# Antibody variants against a bacterial thioredoxin-like fold protein

The antibody Fv described here covers a helix and the loop that follows it on a bacterial thioredoxin-like fold domain-containing protein. The helix mixes aliphatic and acidic side chains, and the loop presents a methionine and a leucine.

Target sequence: MEIKILGPGCPKCKALYKAVTETVEEMGVSADVKKVEKLDEIIEAGVMLTPGLIINGKVKVTGKVPGKEDIKKYIQQEI

Starting Fv: VH: QVQLVQSGAEVKKPGASVKVSCKAFGYDFTMYFMHWVRQAPGQGLEWVGWIAARNGITNYAQKFQGRVTMTRDTSISTAYMELSRLRSDDTAVYYCARTTVGAPRLDIWGQGTMVTVSS VL: DIQMTQSPSSVSASVGDRVTIACRASESIDSEVNWYQQRPGKAPQLLIYAASSLHSGVPSRFSGSGSGTDFTLTINSLQPEDFATYYCQQYITERLTFGGGTKLEIK

Here is the predicted structure of the unmutated complex.
Amino acid sequence: MEIKILGPGCPKCKALYKAVTETVEEMGVSADVKKVEKLDEIIEAGVMLTPGLIINGKVKVTGKVPGKEDIKKYIQQEI
Amino acid sequence: QVQLVQSGAEVKKPGASVKVSCKAFGYDFTMYFMHWVRQAPGQGLEWVGWIAARNGITNYAQKFQGRVTMTRDTSISTAYMELSRLRSDDTAVYYCARTTVGAPRLDIWGQGTMVTVSS
Amino acid sequence: DIQMTQSPSSVSASVGDRVTIACRASESIDSEVNWYQQRPGKAPQLLIYAASSLHSGVPSRFSGSGSGTDFTLTINSLQPEDFATYYCQQYITERLTFGGGTKLEIK
């Protein structure tokens, strides 16, 4: 499972990274969690609002930090 | 100078299509998103959609899904919006406006293109 | 999609007056609101972003406030060039929506 956190390192971007990392650990899921911070790469992914959450190439959320239960749902959708 | 310059006014009949152009000057076109926003006479602003200039990924308002196609040509820094199966309530001024990633503000607008749909 | 409701739809005021325009979102949008000014026959221009930040070159008589669902644009000491239509616009999602507009007219 590949999880990407897209954003230039803003406060919401950092919050999303922490929340996803904690949720992955809590669920015991094997995932490769990456940050994507370069603007050209973020634009290439078609994400206008940061932070972006992409799991297995599918955009789950943009522009906000979802709650833990929503993050669990997004991860479960890709199992 | 940073600016967006749009194509001229169009008069169309119901059932036809229209393609509006928006040429960008003074900035790196490929680092921005281009939005299209329309305004019917005497009415408010209505978002139509956006295109990522770098790779052409689009996002359309549900109302226009299936009738709108947004494209761009990076070699001439130009975005296009095509609206098909025109009807009289598509009569509006169509604006292009830009934003960058993570900066969700429409800071530069084109002058607008009047599209009139009448029989 | 998120509905943005502006009130009033129009307001009459005099030069020098203080005017407040309201915008309400159908659900919480944090502070993800922009405000635009549109003078008659012209394209809209950005005034305020992120609910309260002034865009470059915008006079300090303009201010924005609010969070959650309720937002306001305030114009202190109204000037002749401020008679225009004002729009709020949410960006909590990538599918943007505008308020219906508030027309500010000379009394």

Binder residues carry H: for the heavy chain or L: for the light chain, and residues without a prefix belong to the target. Numbering is sequential along each chain. All structures and changes in binding are computed rather than measured. Each variant is built on, and compared with, the best design so far, called the incumbent.

## H:N55→E

In CDR-H2, H:N55 lies against E44 and hydrogen-bonds to its backbone. With the starting design as the baseline, H:N55→E lowers predicted affinity for the target. The glutamate still touches E44 but makes no hydrogen bond. That loss, along with repulsion between the neighbouring carboxylates, is the likely cause.

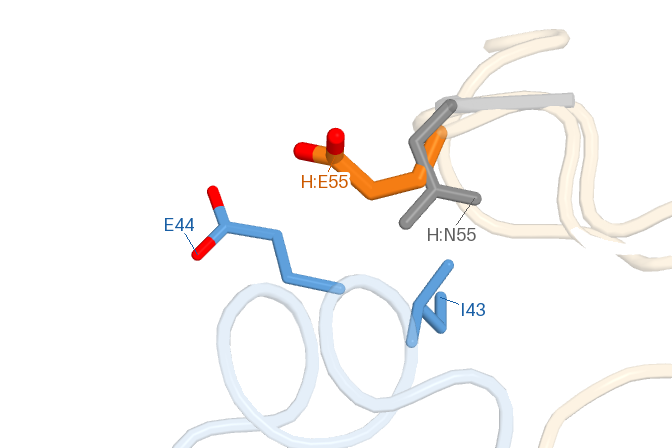
H:N55→E beside I43 and E44, with the old side chain in gray, the new one in orange and target residues in blue. Dashes in these pictures mark polar contacts in a single prediction; the text goes by what most predictions agree on, which may be fewer bonds.

## H:R54→Y/H:N55→D

H:R54 rests on D40, I43 and E44 of the helix, next to the bond between H:N55 and the E44 backbone. In the model, this variant performs far worse than the incumbent. The tyrosine keeps I43 and E44 but loses D40, and the aspartate only grazes E44. Removing a positive charge and adding a negative one probably suits this acidic surface poorly.

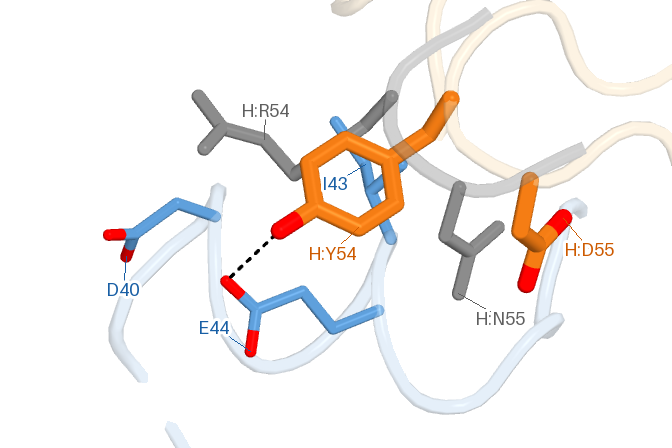
H:R54→Y/H:N55→D with target residues D40, I43 and E44.

## L:E94→W

L:E94, in CDR-L3, hydrogen-bonds to the backbone of M48 and L49 and lies against these residues and T62. With tryptophan here, affinity is expected to decrease. Only the contact with L49 remains, which suggests that a bulky ring cannot stand in for a slender polar side chain at the loop backbone.

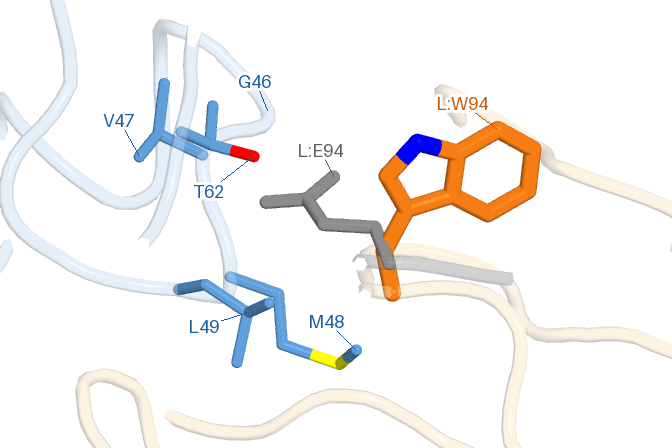
L:E94→W beside the target's G46–L49 stretch and T62.

## H:V101→R/L:D30→Y

H:V101, in CDR-H3, sits among I42, I43 and M48, while L:D30 in CDR-L1 brushes K12. Relative to the incumbent, the pair lowers predicted affinity. The arginine touches L39 instead, and the tyrosine finds no lasting partner. H:F33, H:N55 and H:I57 also lose their packing against I43, E44 and G46, respectively. A long, charged side chain in a nonpolar site plausibly shifts the heavy chain, although the light-chain replacement may contribute.

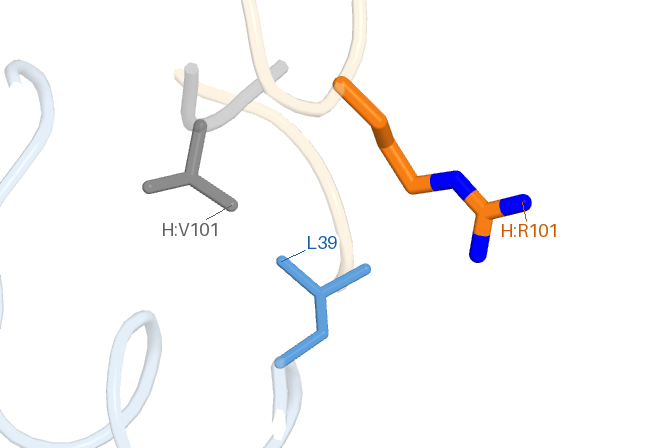
H:V101→R near L39, with the old binder laid onto the new pose.

## L:E94→Q

This replacement puts an amide in place of the carboxylate that bonds to the backbone of M48 and L49. The L:E94→Q variant is predicted to perform better than the incumbent and takes its place. Glutamine keeps the glutamate's contacts and adds a hydrogen bond to the G46 backbone, while H:R54 loses touch with I43. The gain probably arises because an amide can donate hydrogen bonds as well as accept them.

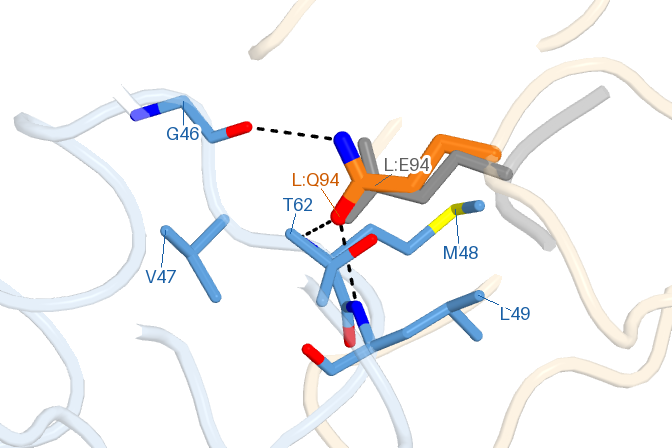
L:E94→Q with target residues G46, V47, M48, L49 and T62.

## H:Y32→M/H:F33→I

In CDR-H1, H:Y32 makes marginal contact with I43, and H:F33 lies against I43 and M48. With both replaced, predicted affinity falls sharply. The model cannot place this Fv reliably, so no new contacts can be assigned. Losing the ring at H:F33 is a plausible cause, but the replacements are not tested separately.

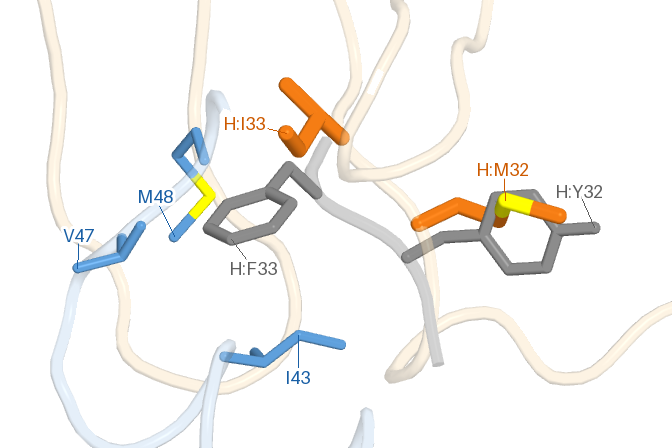
H:Y32→M/H:F33→I with target residues I43, V47 and M48.

## H:F33→M/L:L96→I

Here the ring that meets I43 and M48 is replaced together with L:L96, a CDR-L3 residue at the edge of M48. Taking the incumbent as the baseline, the pair greatly lowers computed affinity. Both new side chains keep their predecessors' partners. Elsewhere, CDR-H3 gains contacts with M48 and T50, while H:M31 loses I43 and H:V101 loses I42. These shifts do not explain so large a drop, though removal of the H:F33 ring is common to this variant and the previous one.

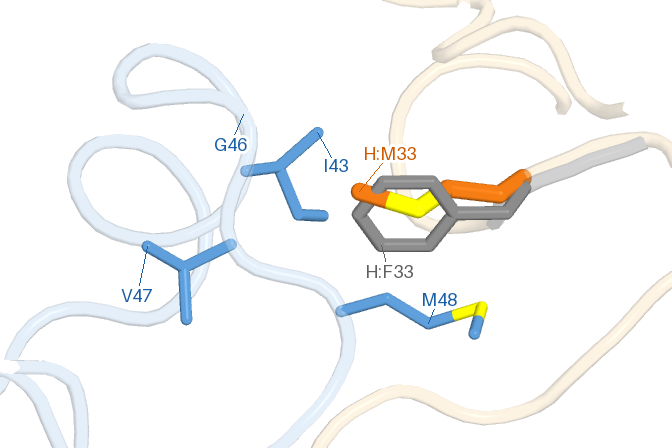
H:F33→M beside I43, G46, V47 and M48.

## H:T100→F/L:I92→Y

Both old residues are peripheral: H:T100 in CDR-H3 just reaches M48, and L:I92 in CDR-L3 skims L49 and T62. In the model, this variant outperforms the incumbent, and both replacements are carried forward. The phenylalanine settles against L39, and the tyrosine lies along K64 with a backbone hydrogen bond to it. H:R54 regains I43, while H:V101 loses I42. The rings probably help by widening the covered surface, though neither can be credited alone.

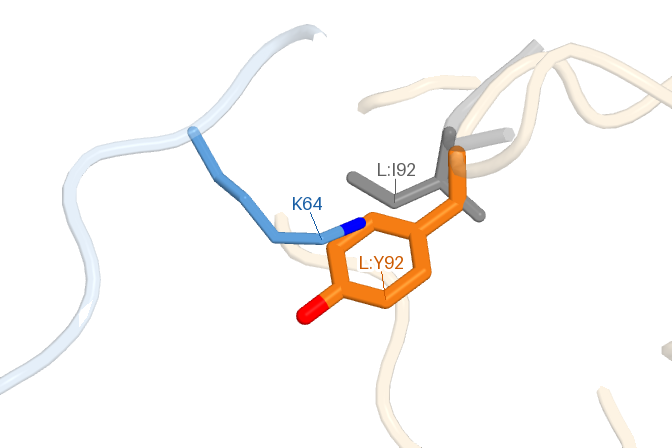
L:I92→Y next to target residue K64.

## H:G102→L/L:Q94→E

H:G102, in CDR-H3, forms a backbone-to-backbone hydrogen bond with M48, and L:Q94 bonds to the backbone of G46, M48 and L49. With these replacements, affinity is expected to increase, and the variant becomes the incumbent.

The leucine gives up the M48 bond but reaches P8 and L39. The restored glutamate trades the G46 bond for one to T62. Nearby, H:V101 gains I42 and M48, H:F33 moves from I43 to G46, and CDR-H2 loses some packing against D40 and E44. Since glutamine is favored over glutamate in the earlier single replacement, the leucine's nonpolar contacts are the likelier source of the gain.

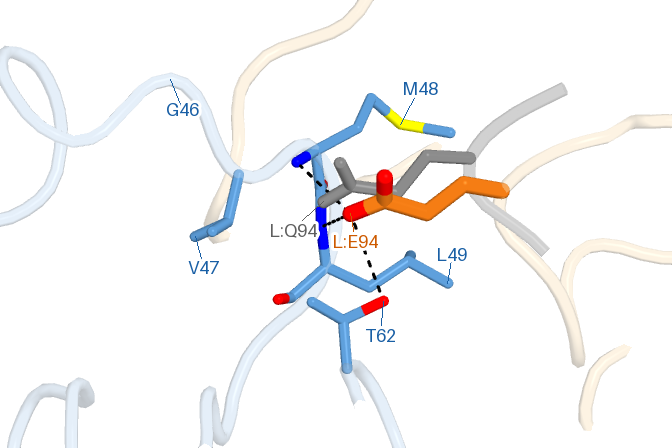
L:Q94→E beside the target's G46–L49 stretch and T62.

## H:V101→I

H:V101 now nestles among I42, V47, M48 and L49. Compared with the incumbent, H:V101→I lowers modelled affinity. Isoleucine keeps V47 and M48 and reaches T50, but loses I42 and L49. The site seems to fit valine closely enough that even an extra carbon displaces the side chain.

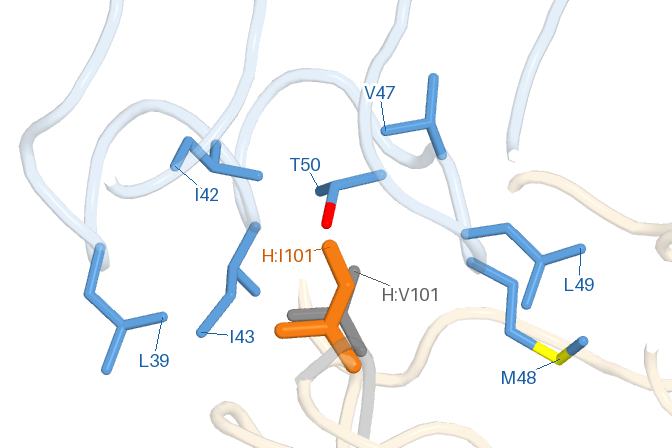
H:V101→I among L39, I42, I43 and the target's V47–T50 stretch.

## H:T30→F/H:R54→K

H:T30, in CDR-H1, only grazes I43. H:R54 rests on I43 and E44 and, in this incumbent, forms salt bridges with D40 and E44. The variant is predicted to perform worse than the incumbent. The phenylalanine stays peripheral, and the lysine keeps the packing without the salt bridges; H:V101 also trades L49 for I43. Arginine's broad guanidinium group may span the acids as lysine cannot, though that replacement is not isolated.

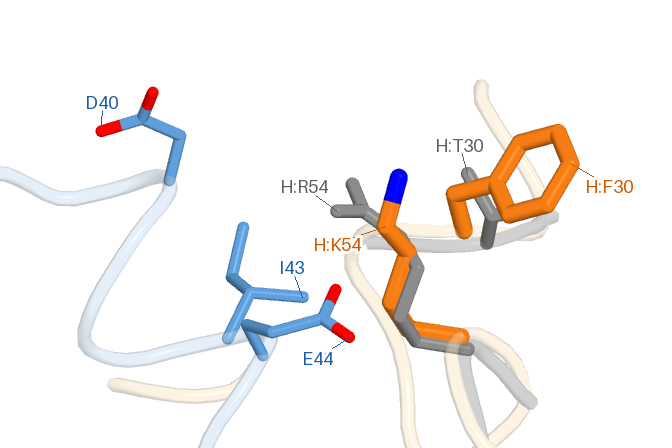
H:T30→F/H:R54→K with target residues D40, I43 and E44.

## H:L102→G

H:L102 lies against P8 and L39. If it returns to glycine, affinity is expected to decrease. The backbone bond to M48 comes back, but the leucine's contacts vanish, and H:V101 loses I42, M48 and L49 while gaining I43. This variant isolates the leucine's contribution and suggests that filling this space is worth more than the hydrogen bond.

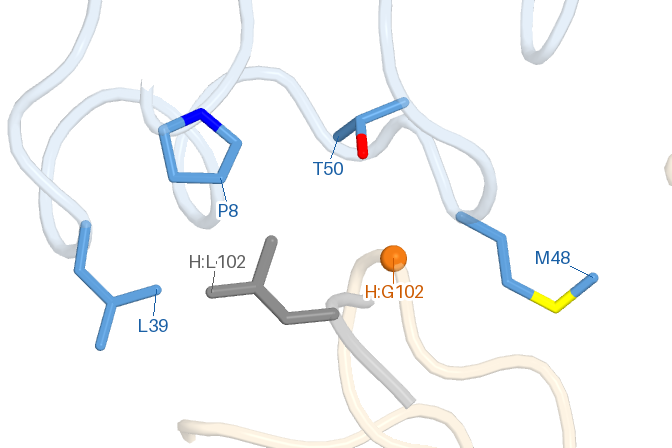
H:L102→G near P8, L39, M48 and T50.

## H:L102→I/H:P104→I

The leucine against P8 and L39 is replaced along with H:P104, which touches L49. With the incumbent as the baseline, the pair lowers predicted affinity. H:I102 keeps the same partners and H:I104 adds M48, but H:V101 shifts from M48 and L49 to L39 and I43. Either branching close to the backbone or the loss of proline's rigidity could be reshaping CDR-H3.

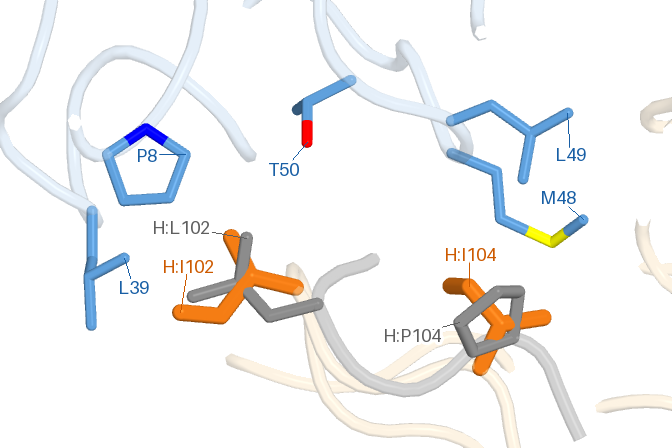
H:L102→I/H:P104→I with P8, L39, M48, L49 and T50.

## H:L102→F

An aromatic ring replaces the leucine that meets P8 and L39. In the model, the H:L102→F variant performs on par with the incumbent, so leucine stays. Phenylalanine keeps those contacts and adds I42 and T50, while H:V101 gives up M48 and L49 for I43. The position appears to tolerate a larger hydrophobe, with its gains perhaps offset by its neighbour's losses.

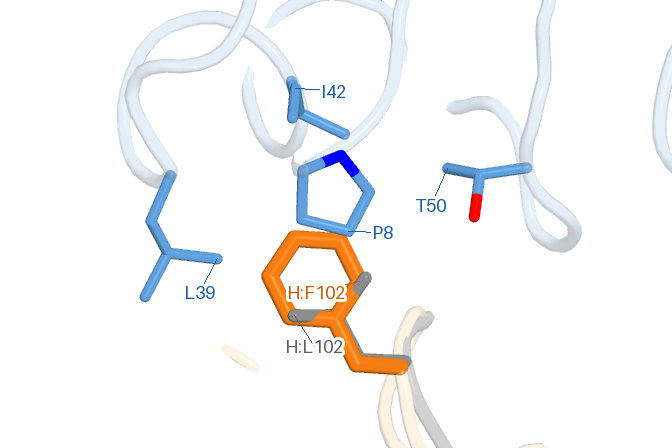
H:L102→F beside P8, L39, I42 and T50.

## H:N55→D

H:N55 still hydrogen-bonds to the E44 backbone. With aspartate here, predicted affinity decreases. The bond is gone, leaving only faint contact with E44, A45 and G46. As with glutamate, the likely problem is a carboxylate that cannot donate a hydrogen bond and sits beside an acidic helix.

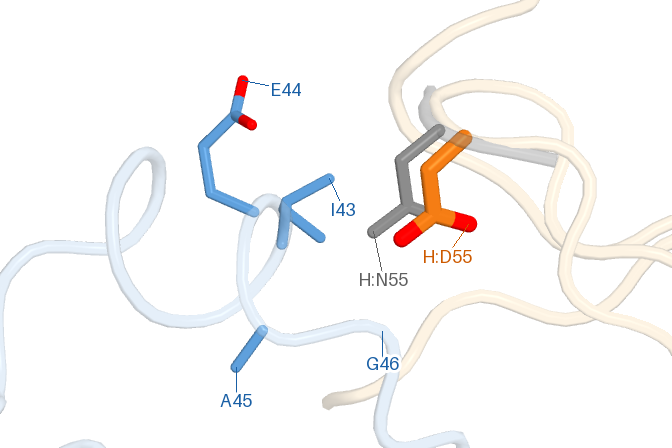
H:N55→D alongside the target's I43–G46 stretch.

## H:A52→I/H:F100→N

H:A52, in CDR-H2, just reaches G46, and H:F100 covers L39. Relative to the incumbent, the pair greatly lowers computed affinity. The isoleucine presses against G46, and the asparagine has no stable target contact. H:F33 loses G46, H:R54 loses its packing against E44, and H:V101 moves from L49 to L39 and T50. Crowding near G46, loss of the ring on L39, or both may be responsible.

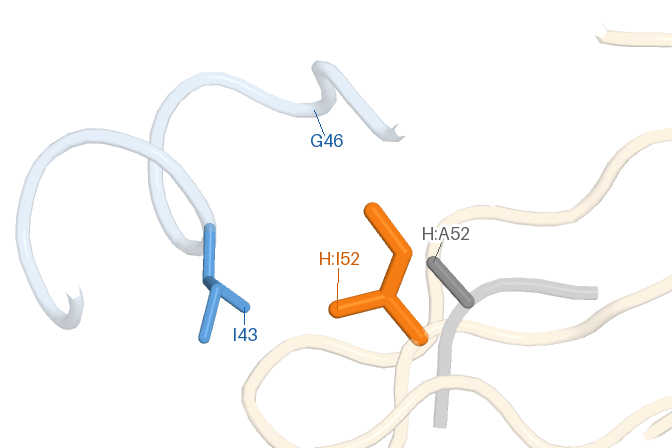
H:A52→I with target residues I43 and G46.

## L:H55→Y

L:H55, in CDR-L2, makes no sustained contact with the target. The L:H55→Y variant is predicted to perform about as well as the incumbent and is not carried forward. Tyrosine does not engage the target either, presumably because the position lies outside the interface.

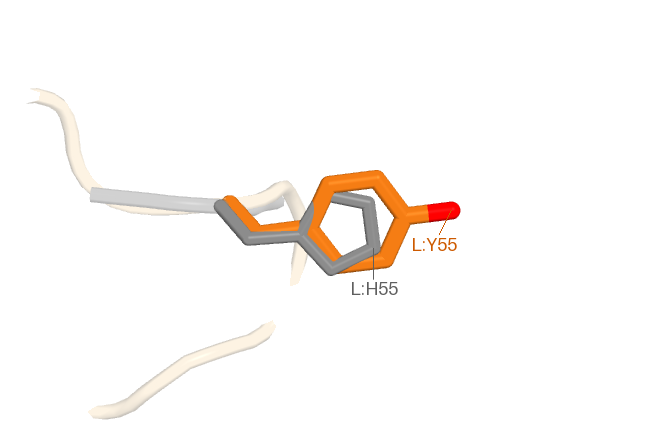
L:H55→Y, with no target residue close enough to be drawn.

## The best design

The best design overall is the incumbent produced by H:G102→L/L:Q94→E, and its predicted binding is far better than that of the start. It differs from the start by H:T100→F/H:G102→L/L:I92→Y, since light-chain position 94 is back to glutamate. Its interface is modelled with confidence.

Final Fv: VH: QVQLVQSGAEVKKPGASVKVSCKAFGYDFTMYFMHWVRQAPGQGLEWVGWIAARNGITNYAQKFQGRVTMTRDTSISTAYMELSRLRSDDTAVYYCARTFVLAPRLDIWGQGTMVTVSS VL: DIQMTQSPSSVSASVGDRVTIACRASESIDSEVNWYQQRPGKAPQLLIYAASSLHSGVPSRFSGSGSGTDFTLTINSLQPEDFATYYCQQYYTERLTFGGGTKLEIK

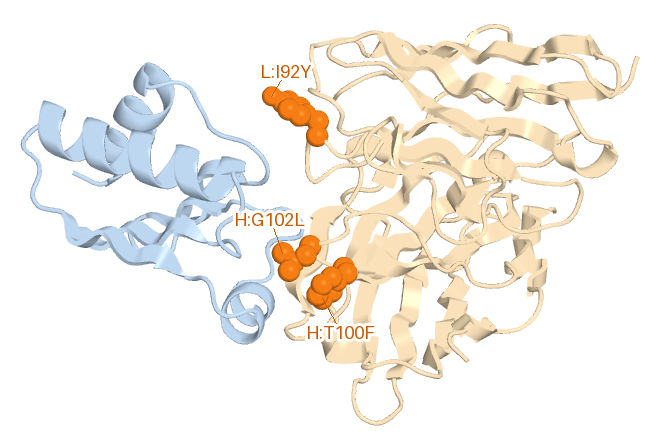
The whole final complex, with the target in pale blue, the binder in pale orange and side chains that differ from the start as orange spheres.

## What this target wants from a binder

The predictions favor a largely nonpolar enclosure around M48, formed by H:F33, H:H35, H:W50, H:V101 and L:L96, with H:P104 against L49. Valine is preferred to isoleucine at H:101, while H:102 does well with leucine or phenylalanine reaching P8 and L39. Aromatic rings at H:100 and L:92, favored as a pair, extend the contact to L39 and K64.

Around this core, the predictions favor specific polar partners: arginine at H:54 for D40 and E44, asparagine at H:55 for the E44 backbone, and glutamine or glutamate at L:94 for the backbone of M48 and L49. Glutamine comes out ahead in the only direct comparison. In the final model, L:D30 and L:E32 also form salt bridges with K12.

The clearest things to avoid are acids at H:55, tryptophan at L:94 and glycine at H:102. Evidence from paired replacements also argues against arginine at H:101, extra bulk at H:52, and giving up H:F33, H:R54, H:F100 or H:P104.